User: Which part of the target does the binder cover? The target is a tetratricopeptide repeat protein from Streptococcus, and the binder is an 85-residue minibinder.
Target sequence: MVAYFSEDQLKLSVNNYEQGFLRFKLKRYDDAIGYLKMSLEQAQKTDDLIAQACAYRGLGETYLAMETQDLAKIHLTTALALFVEAGDDLGAEEVKLLIQE
Starting binder sequence: MSRSDTMFSYFWAFYQLRRRIRTPEGREELLAFFREIAENIESFSEEEVELLLIYVEDFEDIMGERVDEYAERLRRRLEELRRRQ

The two are predicted to dock like this:
């Protein structure tokens, strides 16, 4: 029995993740952070580990671009752990490269 | 009917396809998706074209020349929309 809230939260999380990604590419980092935090909050209400990892990665990448290294490392390390737990090898490898920056 | 609902569908599709880009099947699905966007290019607002161009350019580095034509079509359309003021 699937709860209606879980599906809605995942779709909202994906929408906010993509909004954050677009703001990041436009170098509107404060806006990107806002969207990505909403994405994370919504993803955490689901059991989708990849959605959670993507939000953490997005935050980590944005903090890297803002040169806030400590915050970036915390978020990227969390994203890596989630990608590994989910079995998403591509996501894990991409995050490992970002951590080496 | 809302532009937000249309872009939400595209966000969902890009989210799903991004994880399959390393397979030939995923790459062909992405190209078909870009073709659909190009075939309907006049239905998008200036803002929507701007956002779609960001996606196509993001995939250009991975997909190479196969997506160049779609990026150029979106760039031309964006210029057209900006001139209509």
């Amino acid at each position: 029995m699937v709860a209606y809230f879980s599906e809605d939260q995942l779709k909202l999380s994906v929408n906010n993740y993509e909004q954050g990604f677009l703001r990041f590419k436009l170098k509107r980092y404060d806006d990107a952070i806002g969207y990505l935090k909403m994405s994370l909050e919504q993803a955490q209400k689901t059991d989708d580990l990849i959605a959670q990892a993507c939000a953490y990665r997005g935050l980590g990448e944005t903090y890297l671009a803002m040169e806030t290294q400590d915050l970036a490392k915390i978020h990227l390390t969390t994203a890596l752990a989630l990608f590994v737990e989910a079995g998403d090898d591509l996501g894990a490898e991409e995050v490992k490269l970002l951590i080496q920056e | 009917m809302s532009r937000s609902d249309t872009m939400f569908s595209y966000f969902w599709a890009f989210y799903q396809l991004r994880r399959r880009i390393r397979t030939p099947e995923g790459r062909e699905e992405l190209l078909a998706f870009f073709r659909e966007i190009a075939e309907n290019i006049e239905s998008f607002s200036e803002e929507e074209v701007e956002l779609l161009l960001i996606y196509v350019e993001d995939f250009e580095d991975i997909m190479g020349e196969r997506v160049d034509e779609y990026a150029e079509r979106l760039r031309r359309r964006l210029e057209e929309l900006r001139r209509r003021q």

Reply: It covers a helical surface that mixes grease with charge. The target's Leu10, Val14, Tyr17, Phe21, Leu22, Leu26, Ile50 and Leu90 offer nonpolar area, while its Lys11, Glu18 and Lys25 add charge. The binder lays helix 1 and helix 3 over this surface. Structures and outcomes alike are computed predictions; nothing here was measured.

User: The first candidate is R18F with L51F. On helix 1, the binder's Arg18 forms a salt bridge with the target's Glu18; on helix 3, its Leu51 packs against Leu22. What do two phenylalanines do?

Reply: The pair is computed to be unfavorable, so the starting design remains the working design. Phe18 finds no steady partner, while Phe51 touches Leu22 and Arg23. Phenylalanine has no charge to pair with Glu18, which may explain part of the loss, but the two edits can't be separated here.

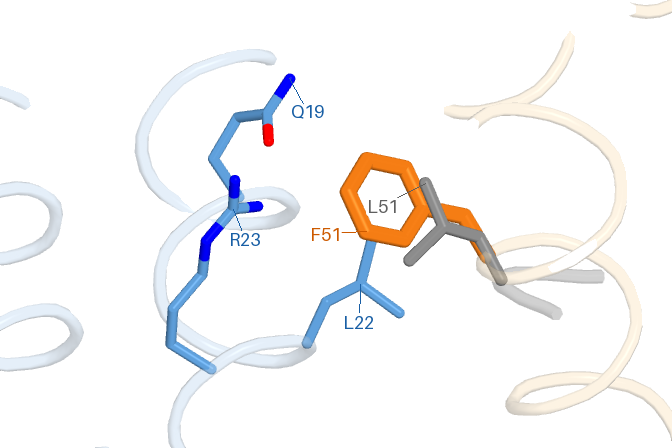
L51F beside the target's Gln19, Leu22 and Arg23, with the old side chain gray, the new one orange and the target's residues blue. Only one of the repeated predictions is pictured each time, with dashes for its possible hydrogen bonds; the text follows the consensus of the predictions, so the two can differ.

User: Next, R19M and R22K. The binder's Arg19, late in helix 1, lies against the target's Ile50, and Arg22, in the loop that follows, lies against Leu90. How does this candidate do?

Reply: It is expected to reduce affinity greatly, and the working design stays put. The model no longer places the binder with confidence, so there are no new contacts to read. Methionine gives up arginine's charge and lysine keeps it, but which edit does the harm is unknown.

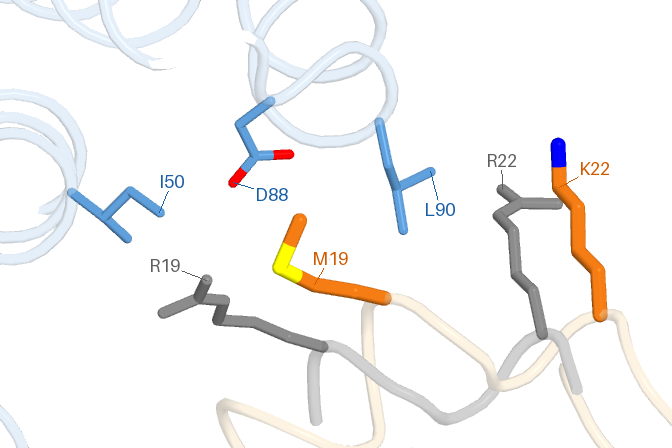
R19M and R22K near the target's Ile50, Asp88 and Leu90.

User: Now F8L, near the start of helix 1. Phe8 packs against the target's Lys11 and Asn15. Is leucine enough?

Reply: Leucine is computed to be unfavorable here, and Phe8 is kept. Leu8 still meets Asn15 but loses Lys11. The smaller side chain, without an aromatic ring, probably covers less of this patch. A new salt bridge between the binder's Glu47 and the target's Arg23 doesn't make up for it.

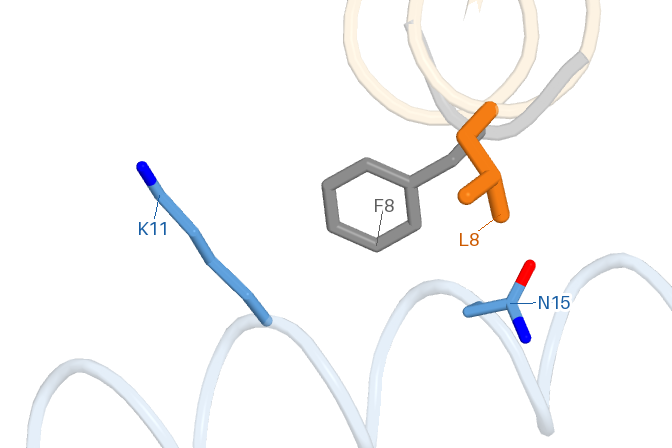
F8L beside the target's Lys11 and Asn15.

User: Y15M is in the middle of helix 1, where Tyr15 packs on the target's Val14 and Tyr17. What happens with methionine?

Reply: A large drop in affinity is expected, and the edit is not carried forward. Confidence in the predicted pose collapses, leaving no contacts to compare. Methionine is nonpolar but has no ring, so the loss of aromatic surface is a plausible cause.

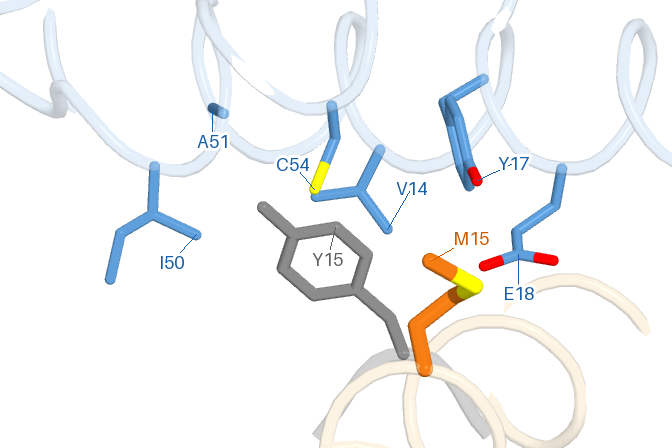
Y15M laid onto the earlier design's pose, near the target's Val14, Tyr17, Glu18, Ile50, Ala51 and Cys54.

User: The next candidate pairs E60K on helix 3 with R75E on helix 4. Neither Glu60 nor Arg75 has a steady contact with the target. Does it matter?

Reply: The pair is computed to be favorable and becomes the working design. Yet Lys60 and Glu75 touch nothing on the target either, and the salt bridge from the binder's Asp58 to the target's Lys25 disappears. The contacts don't explain the gain, nor do they show which edit brings it.

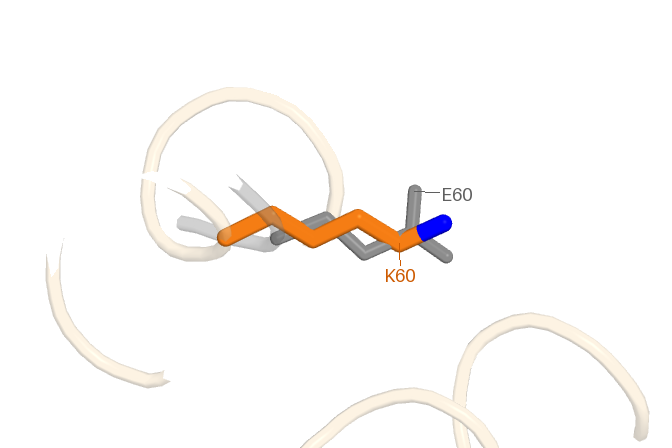
E60K on helix 3, with no target residue close enough to be drawn.

User: R19A returns to Arg19, which packs on the target's Ile50. What if the side chain is cut to almost nothing?

Reply: The edit is expected to reduce affinity, so Arg19 stays. Ala19 has no steady contact with the target. It is probably too short to cover Ile50, and it has no charge to offer.

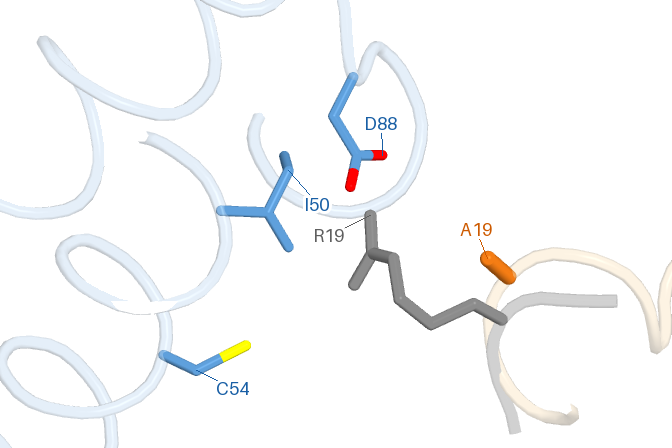
R19A near the target's Ile50, Cys54 and Asp88.

User: Then L51I with D58K, both on helix 3. Leu51 packs on the target's Leu22, and Asp58 on Phe21. How does this candidate fare?

Reply: It is computed to be strongly unfavorable, and the working design is unchanged. Ile51 keeps Leu22, but Lys58 hardly reaches Phe21. On helix 1, the binder's Arg18 trades the target's Glu18 for Asp88. Putting a positive charge near the target's Lys25 may well hurt, though the edits were made together and the blame can't be assigned.

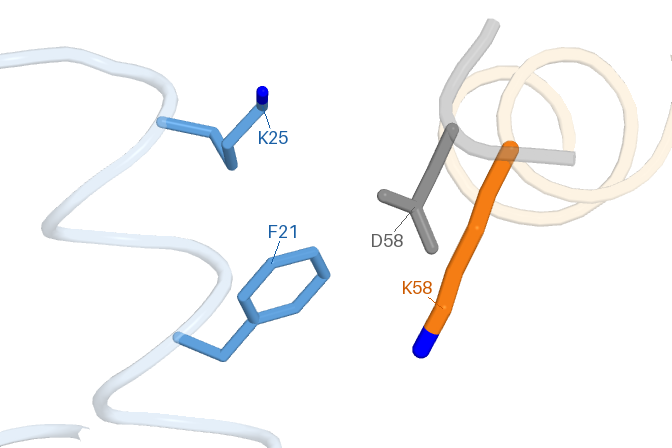
D58K near the target's Phe21 and Lys25.

User: Y15W goes back to the middle of helix 1. In the working design, Tyr15 packs on the target's Val14, Tyr17 and Glu18. What does the larger ring system do?

Reply: Tryptophan is expected to enhance affinity, and Trp15 joins the working design. It keeps all three neighbors and adds Ile50 and Ala51. The likely reason is simply more aromatic surface over a largely nonpolar patch.

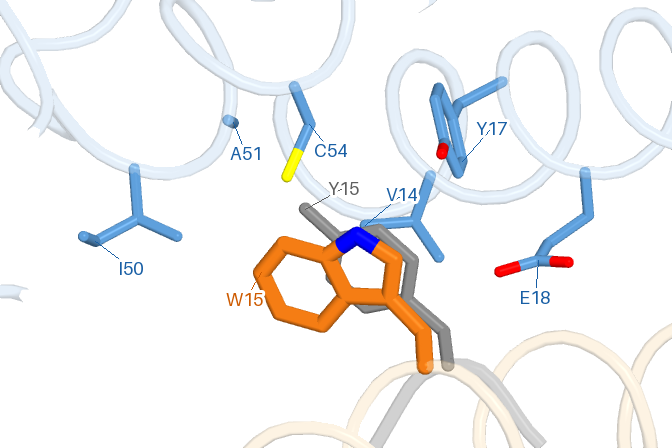
Y15W among the target's Val14, Tyr17, Glu18, Ile50, Ala51 and Cys54.

User: V56A is on helix 3, where Val56 has no steady contact with the target. Does trimming it change anything?

Reply: The computed affinity is essentially unchanged, and Val56 is kept. Ala56 doesn't touch the target either, which fits the flat result.

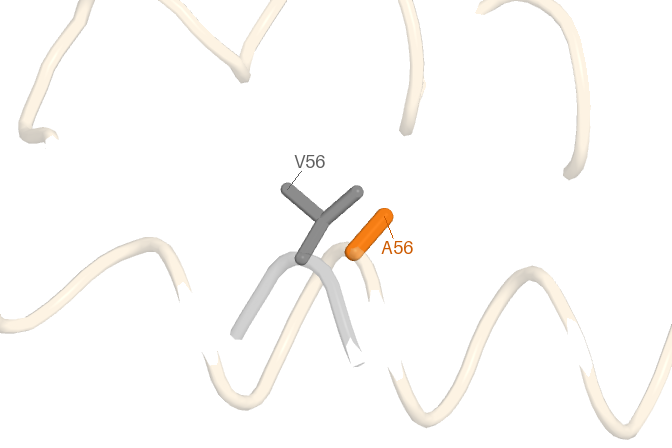
V56A on helix 3, with no target residue close enough to be drawn.

User: F8Y adds a hydroxyl to Phe8, which now packs on the target's Asn15. Better or worse?

Reply: Neither: the prediction is about level, and Phe8 stays. Tyr8 packs on Asn15 just as before. Both side chains are aromatic, which may be why tyrosine is tolerated where leucine was not.

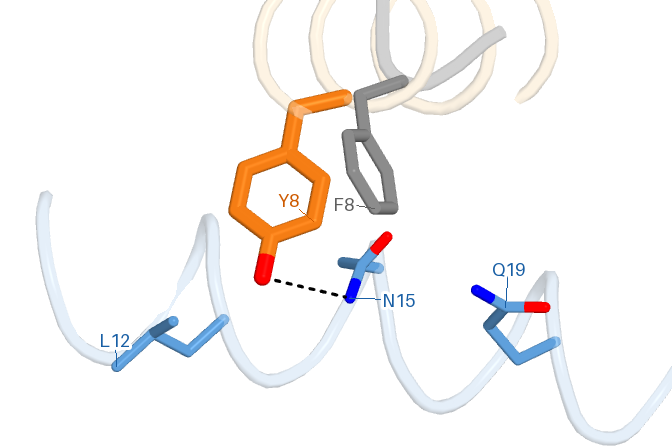
F8Y near the target's Leu12, Asn15 and Gln19.

User: R18N tests the salt bridge between the binder's Arg18 and the target's Glu18 without a second edit. Can a polar but uncharged residue stand in?

Reply: It is computed to be unfavorable, so Arg18 remains. Asn18 makes no steady contact. Asparagine is shorter and has no positive charge to answer Glu18, which probably accounts for the loss.

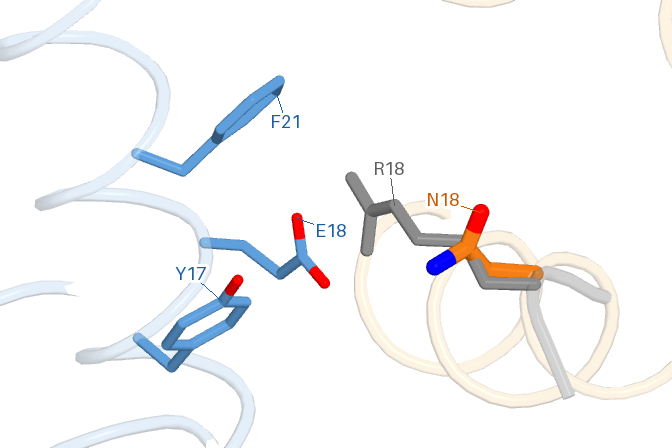
R18N near the target's Tyr17, Glu18 and Phe21.

User: I21L is in the loop after helix 1. Ile21 has no steady contact with the target. What does leucine do?

Reply: No real change in affinity is expected, and the edit is not adopted. Leu21 also stays clear of the target, and the two side chains are alike in size and greasiness.

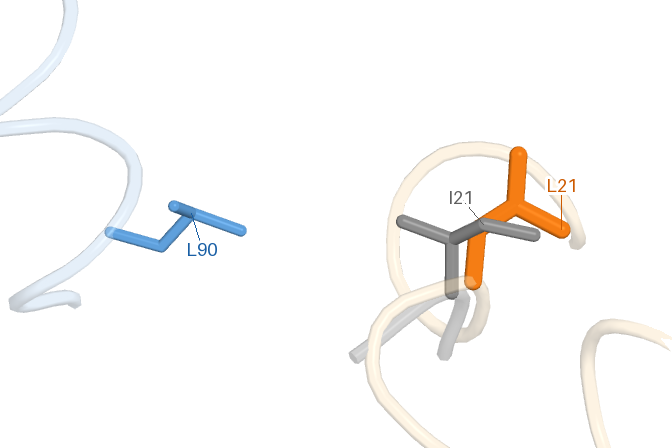
I21L, with the target's Leu90 drawn nearby.

User: The next candidate combines W15F and Y55V. Trp15 packs on the target's Val14, Tyr17, Glu18, Ile50 and Ala51. Tyr55, on helix 3, hydrogen-bonds to Glu18 and packs on Glu18, Phe21 and Leu22. What is the prediction?

Reply: Strongly unfavorable, so both aromatics stay. Phe15 holds Val14 and Tyr17 and picks up Cys54, but loses the rest. Val55 only grazes Leu22, and having no polar group, it can't replace the hydrogen bond. How much each edit costs isn't resolved.

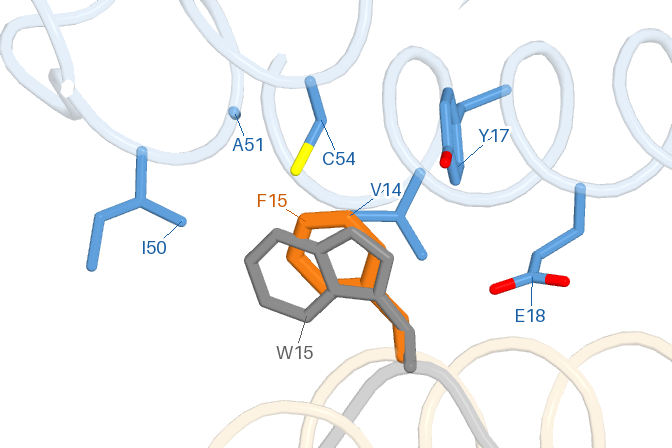
W15F near the target's Val14, Tyr17, Glu18, Ile50, Ala51 and Cys54.

User: R19Q comes with Y55F. Arg19 now packs on the target's Ile50 and forms a salt bridge with Asp88, while Tyr55 has the Glu18, Phe21 and Leu22 contacts just described. How does the pair do?

Reply: It is expected to reduce affinity, and the working design stands. Gln19 has only a light touch on Ile50, and Phe55 has the same on Glu18 and Leu22. Glutamine lacks the charge for Asp88 and phenylalanine lacks tyrosine's hydroxyl, so either edit could contribute.

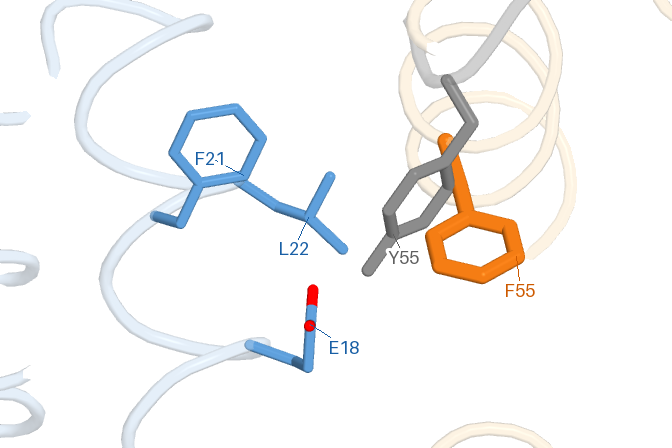
Y55F near the target's Glu18, Phe21 and Leu22.

User: F11I and Y55G come together. Phe11, on helix 1, packs on the target's Glu18, Gln19 and Leu22, and Tyr55 is as before. What follows?

Reply: A large loss is predicted, and neither edit is kept. The whole pose shifts: Ile11 now meets Val14, Asn15 and Glu18, while Gly55 touches nothing. Removing two aromatic rings probably leaves the interface poorly anchored, but the shares of the two edits are unknown.

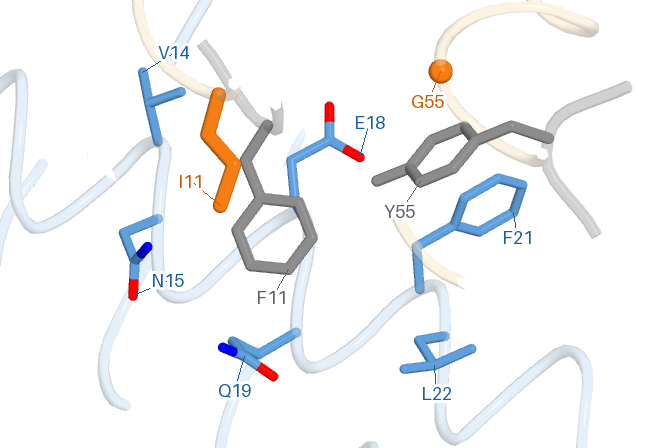
F11I and Y55G near the target's Val14, Asn15, Glu18, Gln19, Phe21 and Leu22.

User: L51A shortens Leu51, which packs on the target's Leu22 from helix 3. What does the smaller side chain do?

Reply: It is computed to be favorable, and Ala51 enters the working design. The contact with Leu22 survives. A small nonpolar side chain may suffice here, though the contacts alone don't show where the gain comes from.

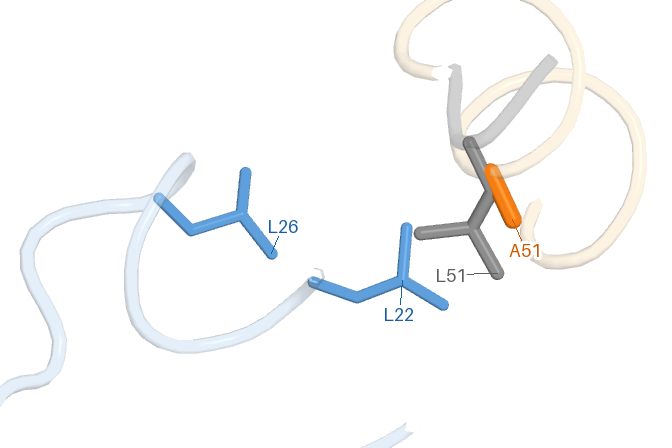
L51A near the target's Leu22 and Leu26.

User: Y55H is next, on its own. Tyr55 hydrogen-bonds to the target's Glu18 and packs on Glu18, Phe21 and Leu22. Is histidine a fair substitute?

Reply: It is expected to reduce affinity greatly, and Tyr55 is retained. His55 keeps the hydrogen bond to Glu18 but packs only on Phe21. Phe11 also loses Asn15 and Leu22. Histidine's smaller, more polar ring is probably a poorer cover for the nonpolar surface.

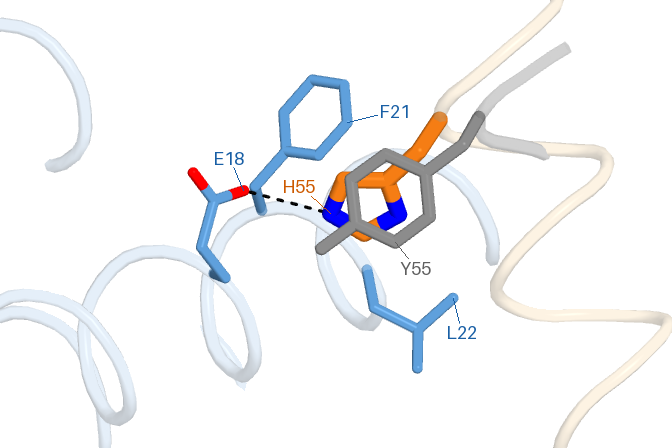
Y55H near the target's Glu18, Phe21 and Leu22.

User: Y55F now appears alone, with the same starting contacts at Tyr55. What does removing only the hydroxyl do?

Reply: This too is computed to be strongly unfavorable, and it is rejected. Phe55 still packs on Glu18 and Phe21, but the hydrogen bond and the Leu22 contact are gone. The missing hydroxyl is the likely cause.

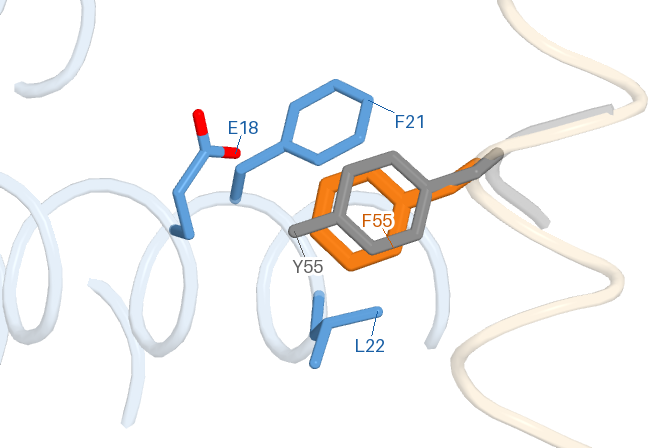
Y55F as a single edit, near the target's Glu18, Phe21 and Leu22.

User: R3S is in the loop before helix 1, where Arg3 has no steady contact with the target. Any effect?

Reply: Almost none is predicted, and Arg3 stays. Ser3 makes no steady contact either, so the direct interface is untouched.

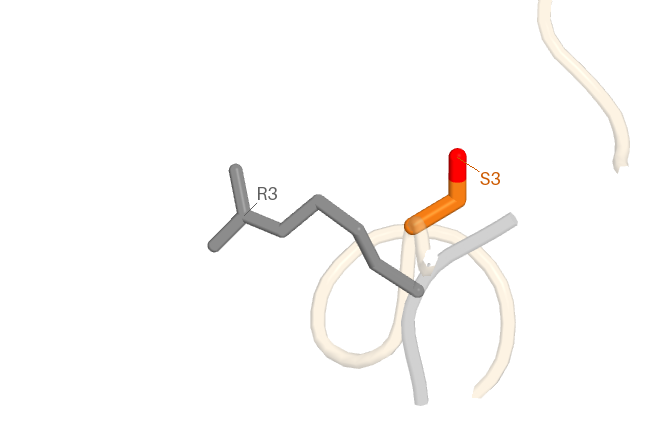
R3S in the leading loop, with no target residue close enough to be drawn.

User: Which design comes out best overall, and what is its sequence?

Reply: The best is the one carrying Y15W, L51A, E60K and R75E. It is computed to be strongly favorable relative to the start, with a confidently predicted interface.
Final binder sequence: MSRSDTMFSYFWAFWQLRRRIRTPEGREELLAFFREIAENIESFSEEEVEALLIYVEDFKDIMGERVDEYAERLERRLEELRRRQ

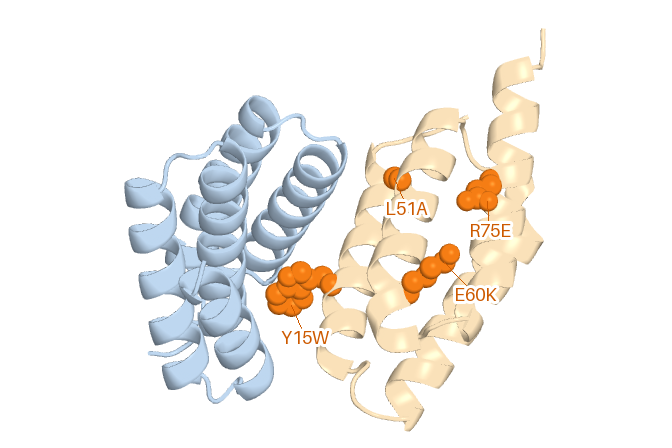
The whole final complex, target pale blue and binder pale orange, with the side chains that differ from the start as orange spheres.

User: What does this target want from a binder?

Reply: The predictions favor aromatic side chains at three helix 1 positions. Position 8 accepts phenylalanine or tyrosine but not leucine. Position 15 does best with tryptophan, over the target's Val14, Tyr17 and Ala51. Phe11 looks useful against Leu22 and its neighbors, though it was only changed alongside Tyr55.

Tyr55 on helix 3 has the clearest case. It needs both its ring and its hydroxyl, since neither histidine nor phenylalanine replaces it.

Positive charge belongs at position 18, facing the target's Glu18. At position 19, a long, charged arginine is favored over alanine, and the paired edits to methionine and glutamine point the same way. Arg22, near Leu90 and Glu94, is probably worth keeping, but it was never tested alone.

At position 51, small and nonpolar is favored; the bulkier phenylalanine and isoleucine appeared only in losing pairs. Avoid lysine at 58, near the target's Lys25, with the caution that it too was tested in a pair. Trp12 and Ile54 pack on the target but were never varied, so their importance is untested. Away from the contacts, edits at 3, 21 and 56 change little, yet the E60K and R75E pair shows that distant positions can still matter for reasons the contacts don't reveal.